# Nanobody variants against a bacterial MptE-like protein

The target is a bacterial 6-hydroxymethylpterin diphosphokinase MptE-like domain-containing protein.

Target sequence: MQKYKDRHKGQRCFIIGNGPSLRQMDLGPLNNEFTFGLNRIYLIFPKHGFSTTYFVSVNRLVIEQCSQEILALTMPRFISWYARDYLGFAPNLFYVRDPNDGTLGFSTDPGKRIWEGATVTYVAMQLAFYMGFQQVILIGVDHSFATTGVPHKVVTSTGNDPDHFDPGYFGKNFRWQLPDLEASELFYRQAKQYFEDVGREIVDATVGGKLNVFRKVEFNTLY

Starting nanobody (VHH), numbered sequentially along the chain: QVQLVETGGGLVQPGGSLRLSCTASGYKIDESAMNWVRQAPGKGLEWLSGIGGGSGKIYYVDSVKGRFTISRDNAKNTLYLQMNSLQPDDTAVYFCARVEGLRDTSYFHIYWGQGTQVTVSS

In silico complex, binder last:
């Protein structure tokens, strides 16, 4: 973990959410960028001929069900400590720990602890902050879901996944948890404040996204 | 049933101090983390500070470190926020908040108080 501190000072990165808006985007330019991939982002890699610089997954149901796919990845992976029984120890595999003590913070040192917040995207923001990135650019963070219900409730999919870029993302019989979009905005505002307090920035380049926390930019103007 | 009631808000001049209180009922205040969150006019919610259950470990957002102090009195079942060196941009409604449940379960909820208004103005 310590080797990543300020590694990217002054540079920019992309955090790639998994929303359906990714289907509308040319991701080829991202081959020349530092990128964070989340959860099942690797399903998009063959189609676009790239992989992400970093990988983050903290939801135990996702890790349990996807452990072999995650173990097959080669980039640095930041994984919830509480899912370690599914992955064990391997090169470029790092564990991050949220004590889950009910506090609502933001970590400036993920080696000591993280706050998982309400989304894996928030964990990636804390890692990007620690790594010294000057600008963090969001794509694929659509901030809307067709599936409804009580936040955090475990559901079992019955067919195609309408809420992500790939219909097989959370396909038939996959167990997953409904997002807490309202709580995620509290955490995103906190991340925004941490970056801005030190003259750094998070911006949102998601096509058609519903998130209203970060300054909007057009993806095609970034390269 | 969990209830949180904030008091201690009011009008104060720049540079002044206030102490906010949050009295809990329906549970013991040291059984879970307690948090202070504020909302300025026309803005979203902003987390300020938290104190962990059991351990009592304290966290602050960097922008209030050194000015704000969170504490609790378990005998009175009350959470406090001491706010010093107040500035006009500290004007907001201040809420205490308790998180119940775990993110990996079907039950995860944030309980909010009604809020108390703090106005910093000459």
């Amino acid at each position: 973990m310590q080797k990543y501190k300020d590694r990217h000072k002054g540079q920019r990165c992309f955090i790639i959410g998994n929303g359906p808006s990714l289907r509308q985007m040319d991701l080829g330019p991202l081959n020349n960028e530092f990128t964070f991939g989340l959860n099942r982002i690797y399903l998009i890699f063959p189609k676009h001929g790239f992989s992400t610089t970093y990988f983050v997954s903290v939801n135990r149901l996702v890790i349990e069900q996807c452990s072999q796919e995650i173990l097959a990845l080669t980039m640095p992976r930041f994984i919830s400590w509480y899912a370690r029984d599914y992955l064990g120890f391997a090169p470029n595999l790092f564990y991050v720990r949220d004590p889950n003590d009910g506090t609502l913070g933001f970590s400036t040192d993920p080696g000591k602890r993280i706050w998982e917040g309400a989304t894996v995207t928030y964990v990636a923001m804390q890692l990007a902050f620690y790594m010294g990135f000057q600008q963090v650019i969001l794509i694929g963070v659509d901030h809307s879901f067709a599936t409804t219900g009580v936040p955090h409730k475990v559901v079992t999919s019955t067919g195609n996944d309408p809420d992500h870029f790939d219909p097989g993302y959370f396909g038939k019989n996959f167990r997953w948890q409904l997002p807490d979009l309202e709580a995620s905005e509290l955490f995103y505002r906190q991340a925004k404040q941490y970056f801005e307090d030190v003259g750094r920035e998070i911006v949102d380049a998601t096509v058609g996204g519903k998130l209203n926390v970060f300054r909007k930019v057009e993806f095609n103007t970034l390269y | 049933q969990v209830q949180l009631v904030e008091t201690g808000g009011g009008l104060v001049q720049p540079g002044g101090s206030l102490r906010l209180s949050c009295t809990a009922s329906g549970y013991k205040i040291d059984e879970s983390a307690m948090n202070w969150v504020r909302q300025a006019p026309g803005k979203g919610l902003e987390w300020l500070s938290g104190i962990g259950g059991g351990s009592g470990k304290i966290y602050y957002v960097d922008s209030v470190k050194g000015r704000f102090t969170i504490s609790r009195d378990n005998a009175k079942n009350t959470l406090y926020l001491q706010m010093n060196s107040l500035q006009p941009d500290d004007t907001a409604v201040y809420f205490c908040a308790r998180v119940e449940g775990l993110r990996d379960t079907s039950y995860f909820h944030i309980y909010w108080g009604q809020g108390t208004q703090v106005t910093v103005s000459s």

All structures and binding outcomes here are computed predictions, and none comes from an assay.

## R103E

Variant R103E, evaluated against the target, shows a predicted loss in affinity. In the parent, here the starting design, this CDR3 arginine lightly contacts target D98, N100, T103, G117 and F187. With glutamate, the binder cannot be placed reliably. Repulsion from target D98 is a plausible contributor, since the edit turns a positive charge negative. The parent stays.

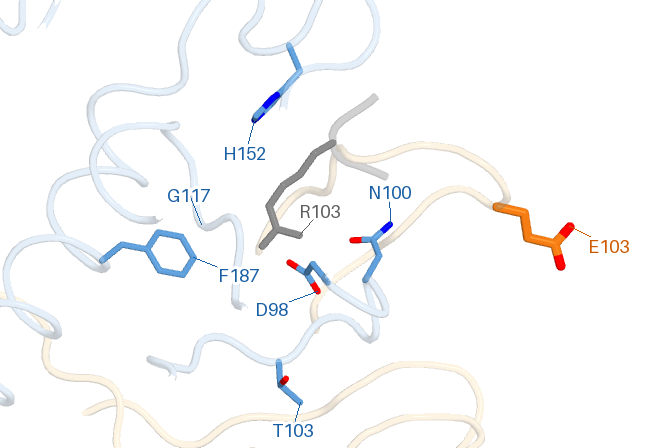
R103E laid onto the parent's pose near target D98, N100 and F187, with the old side chain gray, the new one orange and target residues blue. In every panel, a dashed line is a polar contact in that particular model; the description keeps to bonds found in a majority of the models.

## R103K+F108P

Consider R103K+F108P: relative to the parent, predicted affinity is sharply lowered. Both edits lie in CDR3, where R103 makes its light contacts and F108 rests against target H152. The candidate has no dependable bound arrangement. Lysine keeps the charge but lacks arginine's broad guanidinium group, while proline removes an aromatic ring and constrains the backbone. Either could be responsible, and neither is kept.

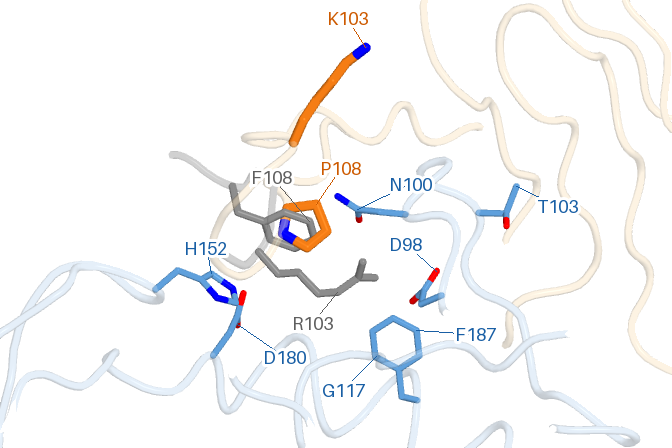
R103K+F108P laid onto the parent's pose, with target D98, H152, D180 and F187.

## R103S

With R103S in place, predicted binding falls. Serine is probably too short to reach the target residues that the CDR3 arginine brushes, and the complex becomes uncertain. Because a neutral replacement also does worse, repulsion cannot be the whole story at this position. Arginine's reach, its positive charge or both seem to matter, and R103 stays.

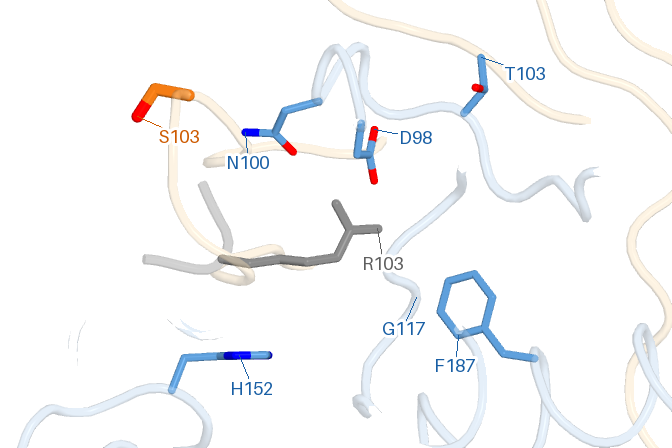
R103S laid onto the parent's pose, with target D98, N100, T103 and F187.

## A33L

On this prediction, A33L would make binding much weaker. The CDR1 alanine fits its methyl group against target loop residues G102 and T103. The leucine candidate yields no trustworthy placement, which suggests that the loop lies too close to admit a larger, branched side chain. Alanine is retained.

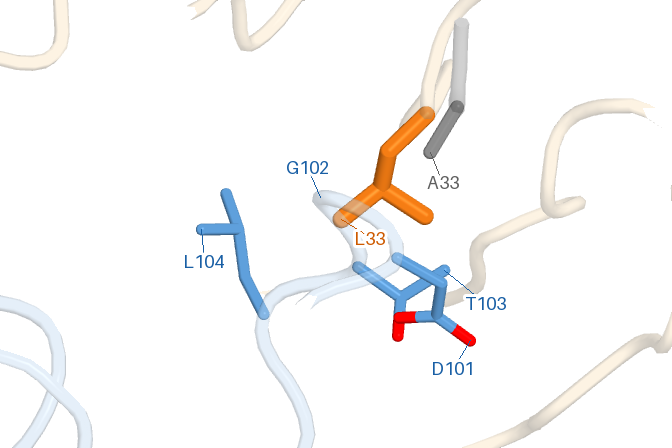
A33L laid onto the parent's pose, beside target D101, G102, T103 and L104.

## G101I

Versus the parent, G101I is predicted to bind better. Glycine at this CDR3 position makes no persistent contact, whereas isoleucine lies against target N100 and G102. Elsewhere, binder N35 loses its hydrogen bond to the backbone of target L104, and binder F108 loses its packing with target H152. The added contact, perhaps helped by a less flexible backbone, appears to outweigh those losses. This candidate becomes the parent.

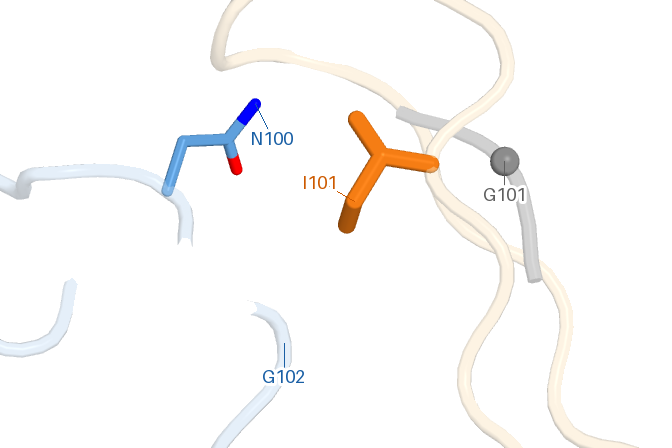
G101I with target N100 and G102.

## G50D

Assessed for binding to the target, G50D is predicted to bind far less strongly than the parent. The CDR2 glycine only grazes target T103, and with aspartate no reliable complex emerges. A likely reason is that a carboxylate here has too little room or too little access to water. The edit is dropped.

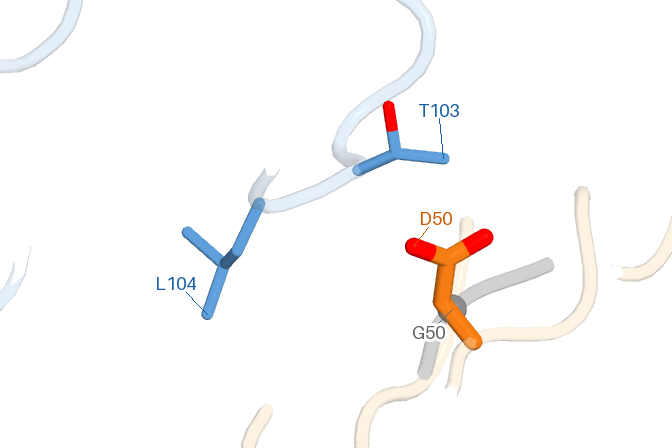
G50D with target T103 and L104.

## Y107R

Variant Y107R shows essentially no change in predicted affinity. The CDR3 tyrosine leans on target H152, and arginine does the same. Both side chains are large and end in a flat group, so they may be interchangeable against the histidine ring. The parent keeps tyrosine.

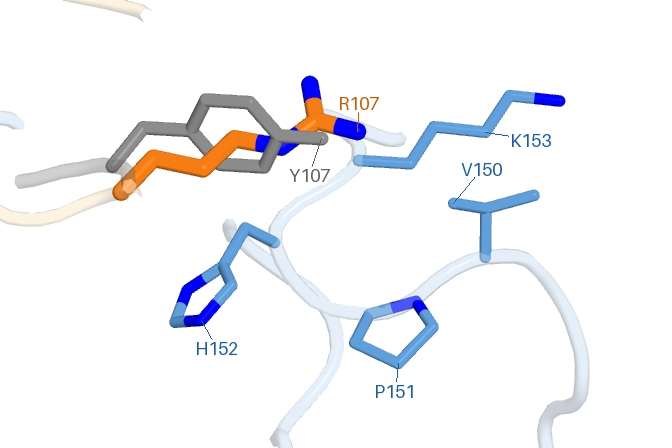
Y107R with target V150, P151, H152 and K153.

## Y107G

Consider Y107G: relative to the parent, computed affinity is raised. Glycine gives up tyrosine's packing against target H152 and only skims that residue and target Q177. Its CDR3 neighbor F108, however, regains contact with the histidine. A large residue at binder position 107, whether tyrosine or arginine, may hinder the seating of F108, while glycine leaves room and lets the loop bend. Y107G joins G101I in the parent.

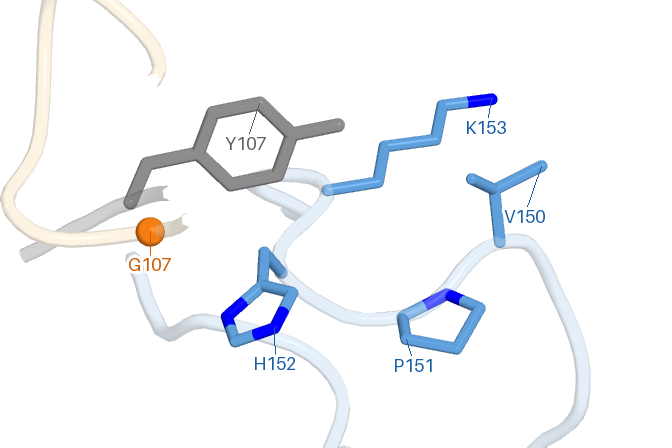
Y107G with target V150, P151, H152 and K153.

## G52Y

With G52Y in place, modelled binding falls steeply. The CDR2 glycine lightly touches target D101 and T103. Tyrosine makes fuller contact with that aspartate, and binder F108 adds contact with target G117. However, binder G53 loses its backbone-to-backbone hydrogen bond with target D101, and binder Y59 loses both its hydrogen bond and its packing with target R113. The ring probably wedges CDR2 away from these partners. The parent is unchanged.

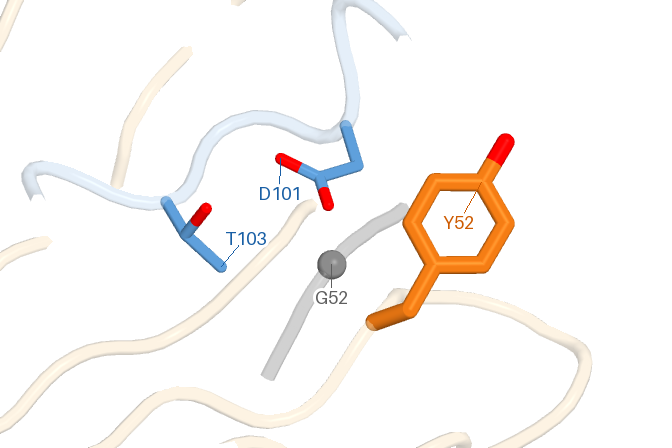
G52Y with target D101 and T103.

## N35T+I110M

On this prediction, N35T+I110M would make binding much weaker. In the parent, N35 of CDR1 hydrogen-bonds to the backbone of target G102 and sits against target L104, which I110 of CDR3 just reaches. The candidate's position on the target is uncertain. Threonine may be too short to preserve the hydrogen bond, but its effect cannot be separated from that of methionine. Both edits are dropped.

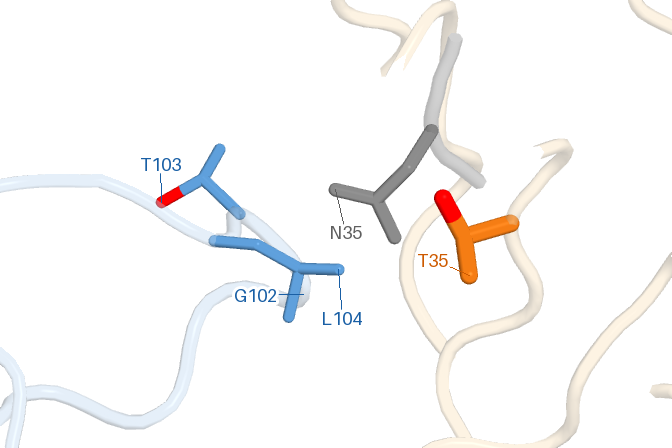
N35T with target G102, T103 and L104.

## S106T+I110V

Versus the parent, S106T+I110V is expected to bind far worse. In CDR3, position 106 trades a faint contact with target N100 for faint ones with target N59 and Q177, and position 110 no longer reaches target L104. Binder D62 loses its backbone hydrogen bond and packing with target Y194, and binder F108 loses its packing with target H152.

In return, binder N35 bonds to the backbone of target L104, the backbone of binder W47 bonds to target Q190, and binder F108 meets target G117. These conservative edits seem to shift the interface unfavorably, though the contacts do not show which is responsible. Neither is kept.

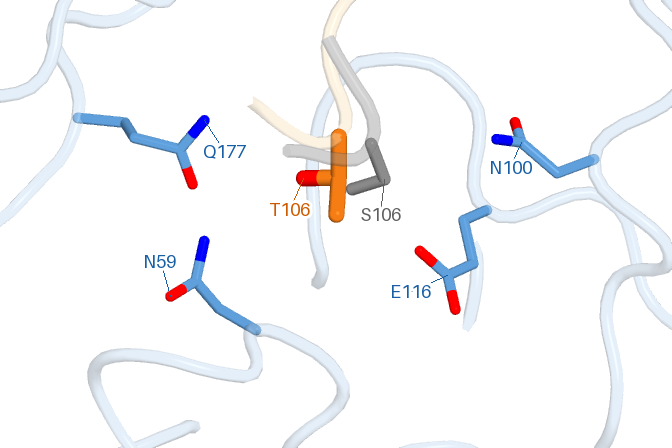
S106T with target N59, N100, E116 and Q177.

## N35F

Assessed against the target, N35F is predicted to bind far less strongly than the parent. The phenyl ring cannot reproduce the CDR1 asparagine's hydrogen bond to the backbone of target G102, and it may crowd target L104. No convincing bound arrangement results. Both this candidate and the one carrying threonine are consistent with a need for a compact amide here. N35 stays.

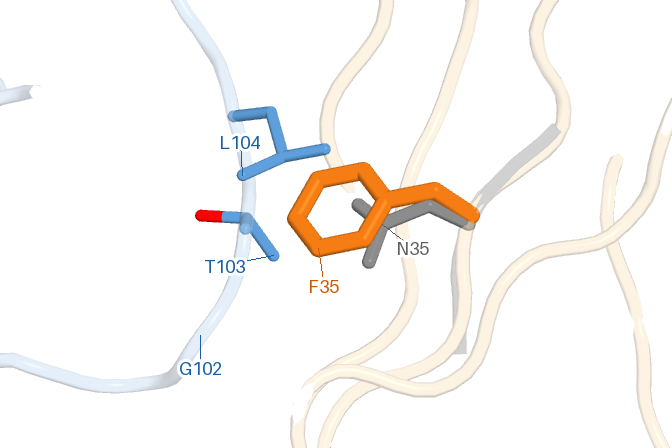
N35F laid onto the parent's pose, with target G102, T103 and L104.

## F108L

Variant F108L shows a loss in predicted affinity. In the parent, this CDR3 ring nestles among target A118, H152, A183 and F187. Leucine preserves the backbone hydrogen bond to target H152, but its packing is limited to target F187. Binder I101 gains contact with target G102, while binder D62 loses its backbone hydrogen bond to target Y194. Hydrophobicity alone seems insufficient, and a broad, flat ring probably fills the site better. Phenylalanine is retained.

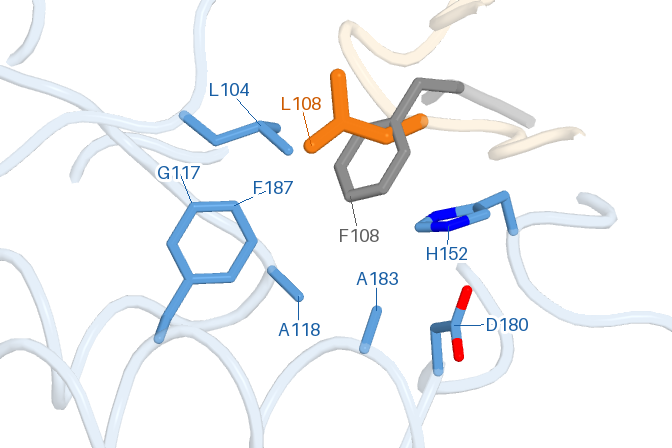
F108L with target A118, H152, A183 and F187.

## G52A

Consider G52A: relative to the parent, predicted affinity is raised. Alanine turns the CDR2 glycine's glancing contact with target D101 into packing, and framework residue D62 gains a hydrogen bond to target Y194. Unlike tyrosine, alanine preserves the contacts of binder G53 and Y59, suggesting a gap that takes a methyl group but not a ring. G52A is carried forward with G101I and Y107G.

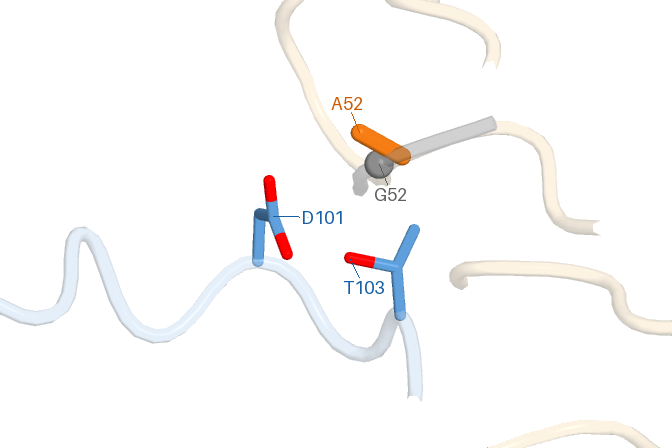
G52A with target D101 and T103.

## H109R

With H109R in place, predicted binding stays about level. Neither histidine nor arginine at this CDR3 position makes a lasting target contact, which may explain the tolerance. The hydrogen bond just gained between binder D62 and target Y194 disappears without evident cost, so it probably contributes little. The parent keeps H109.

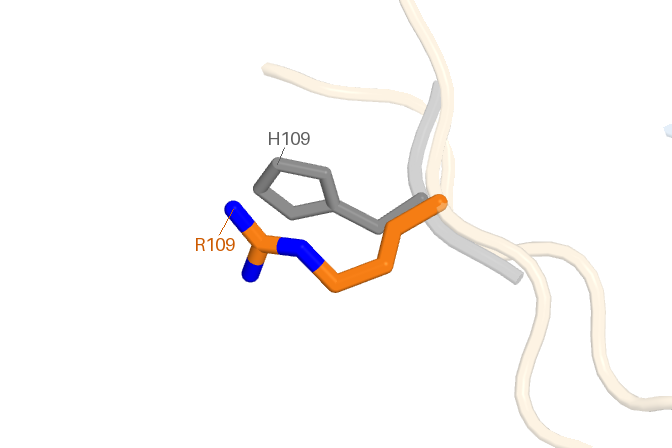
H109R, with no target residue close enough to be drawn.

## S32D+I101T

On this prediction, S32D+I101T would make binding stronger. CDR1 position 32 has no stable target contact before or after, and threonine at CDR3 position 101 rests on target N100 as isoleucine does. The differences appear farther along CDR3. T105 replaces its backbone hydrogen bond to target Q177 with a side-chain bond and packing, and binder S106 gains a hydrogen bond to target E116. The loop may settle into a better polar fit, but neither edit can be credited alone. Both are kept.

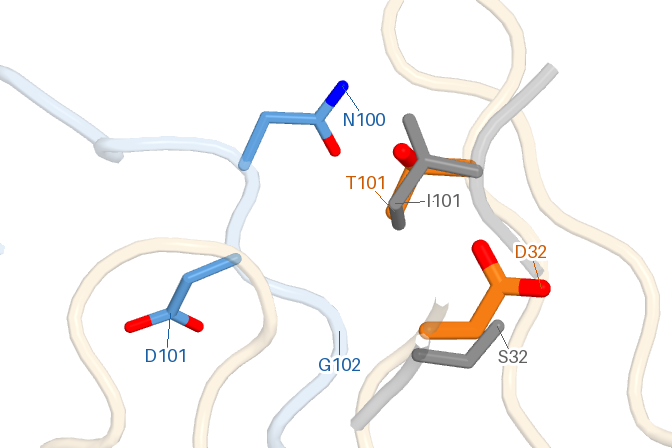
S32D+I101T with target N100, D101 and G102.

## S32D+G52A+G101T+Y107G

The best design overall differs from the start by S32D+G52A+G101T+Y107G. It is predicted to bind far better than the start, and its interface is modelled with confidence.

Final sequence: QVQLVETGGGLVQPGGSLRLSCTASGYKIDEDAMNWVRQAPGKGLEWLSGIAGGSGKIYYVDSVKGRFTISRDNAKNTLYLQMNSLQPDDTAVYFCARVETLRDTSGFHIYWGQGTQVTVSS

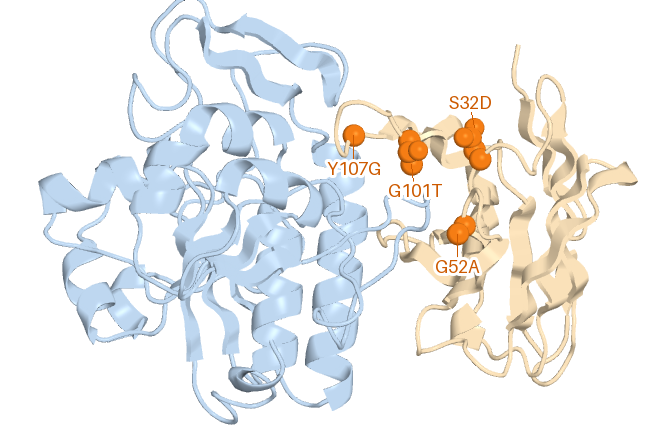
The whole final complex, with the target pale blue, the binder pale orange and the side chains that differ from the start as orange spheres.

## What this target wants from a binder

The predictions favor a close fit along the target loop from N100 to G105. On the binder, that means alanine at 33 and 52, glycine at 50, and asparagine at 35 to bond with the backbone of target G102. Binder W47 and V99 cover target L104, and binder G53 pairs its backbone with that of target D101. At binder position 101, isoleucine or threonine reaches target N100, although threonine appears only alongside S32D.

In CDR3, the predictions favor phenylalanine at 108 to fill the site around target A118, H152, A183 and F187. They also prefer glycine at binder position 107 and arginine at 103. The hydroxyls of binder T105 and S106 suit target Q177 and E116. Outside CDR3, binder Y59 engages target T103, R113 and W115, while framework V61 and D62 meet target Y194.

The predictions argue against bulk at binder positions 33, 35 and 52, aspartate at 50, glutamate or serine at 103, and loss of the ring at 108. Both candidates that alter binder I110 fare much worse, though each carries another edit. Added contact appears to help when the side chain fits the available space and the surrounding interface largely holds.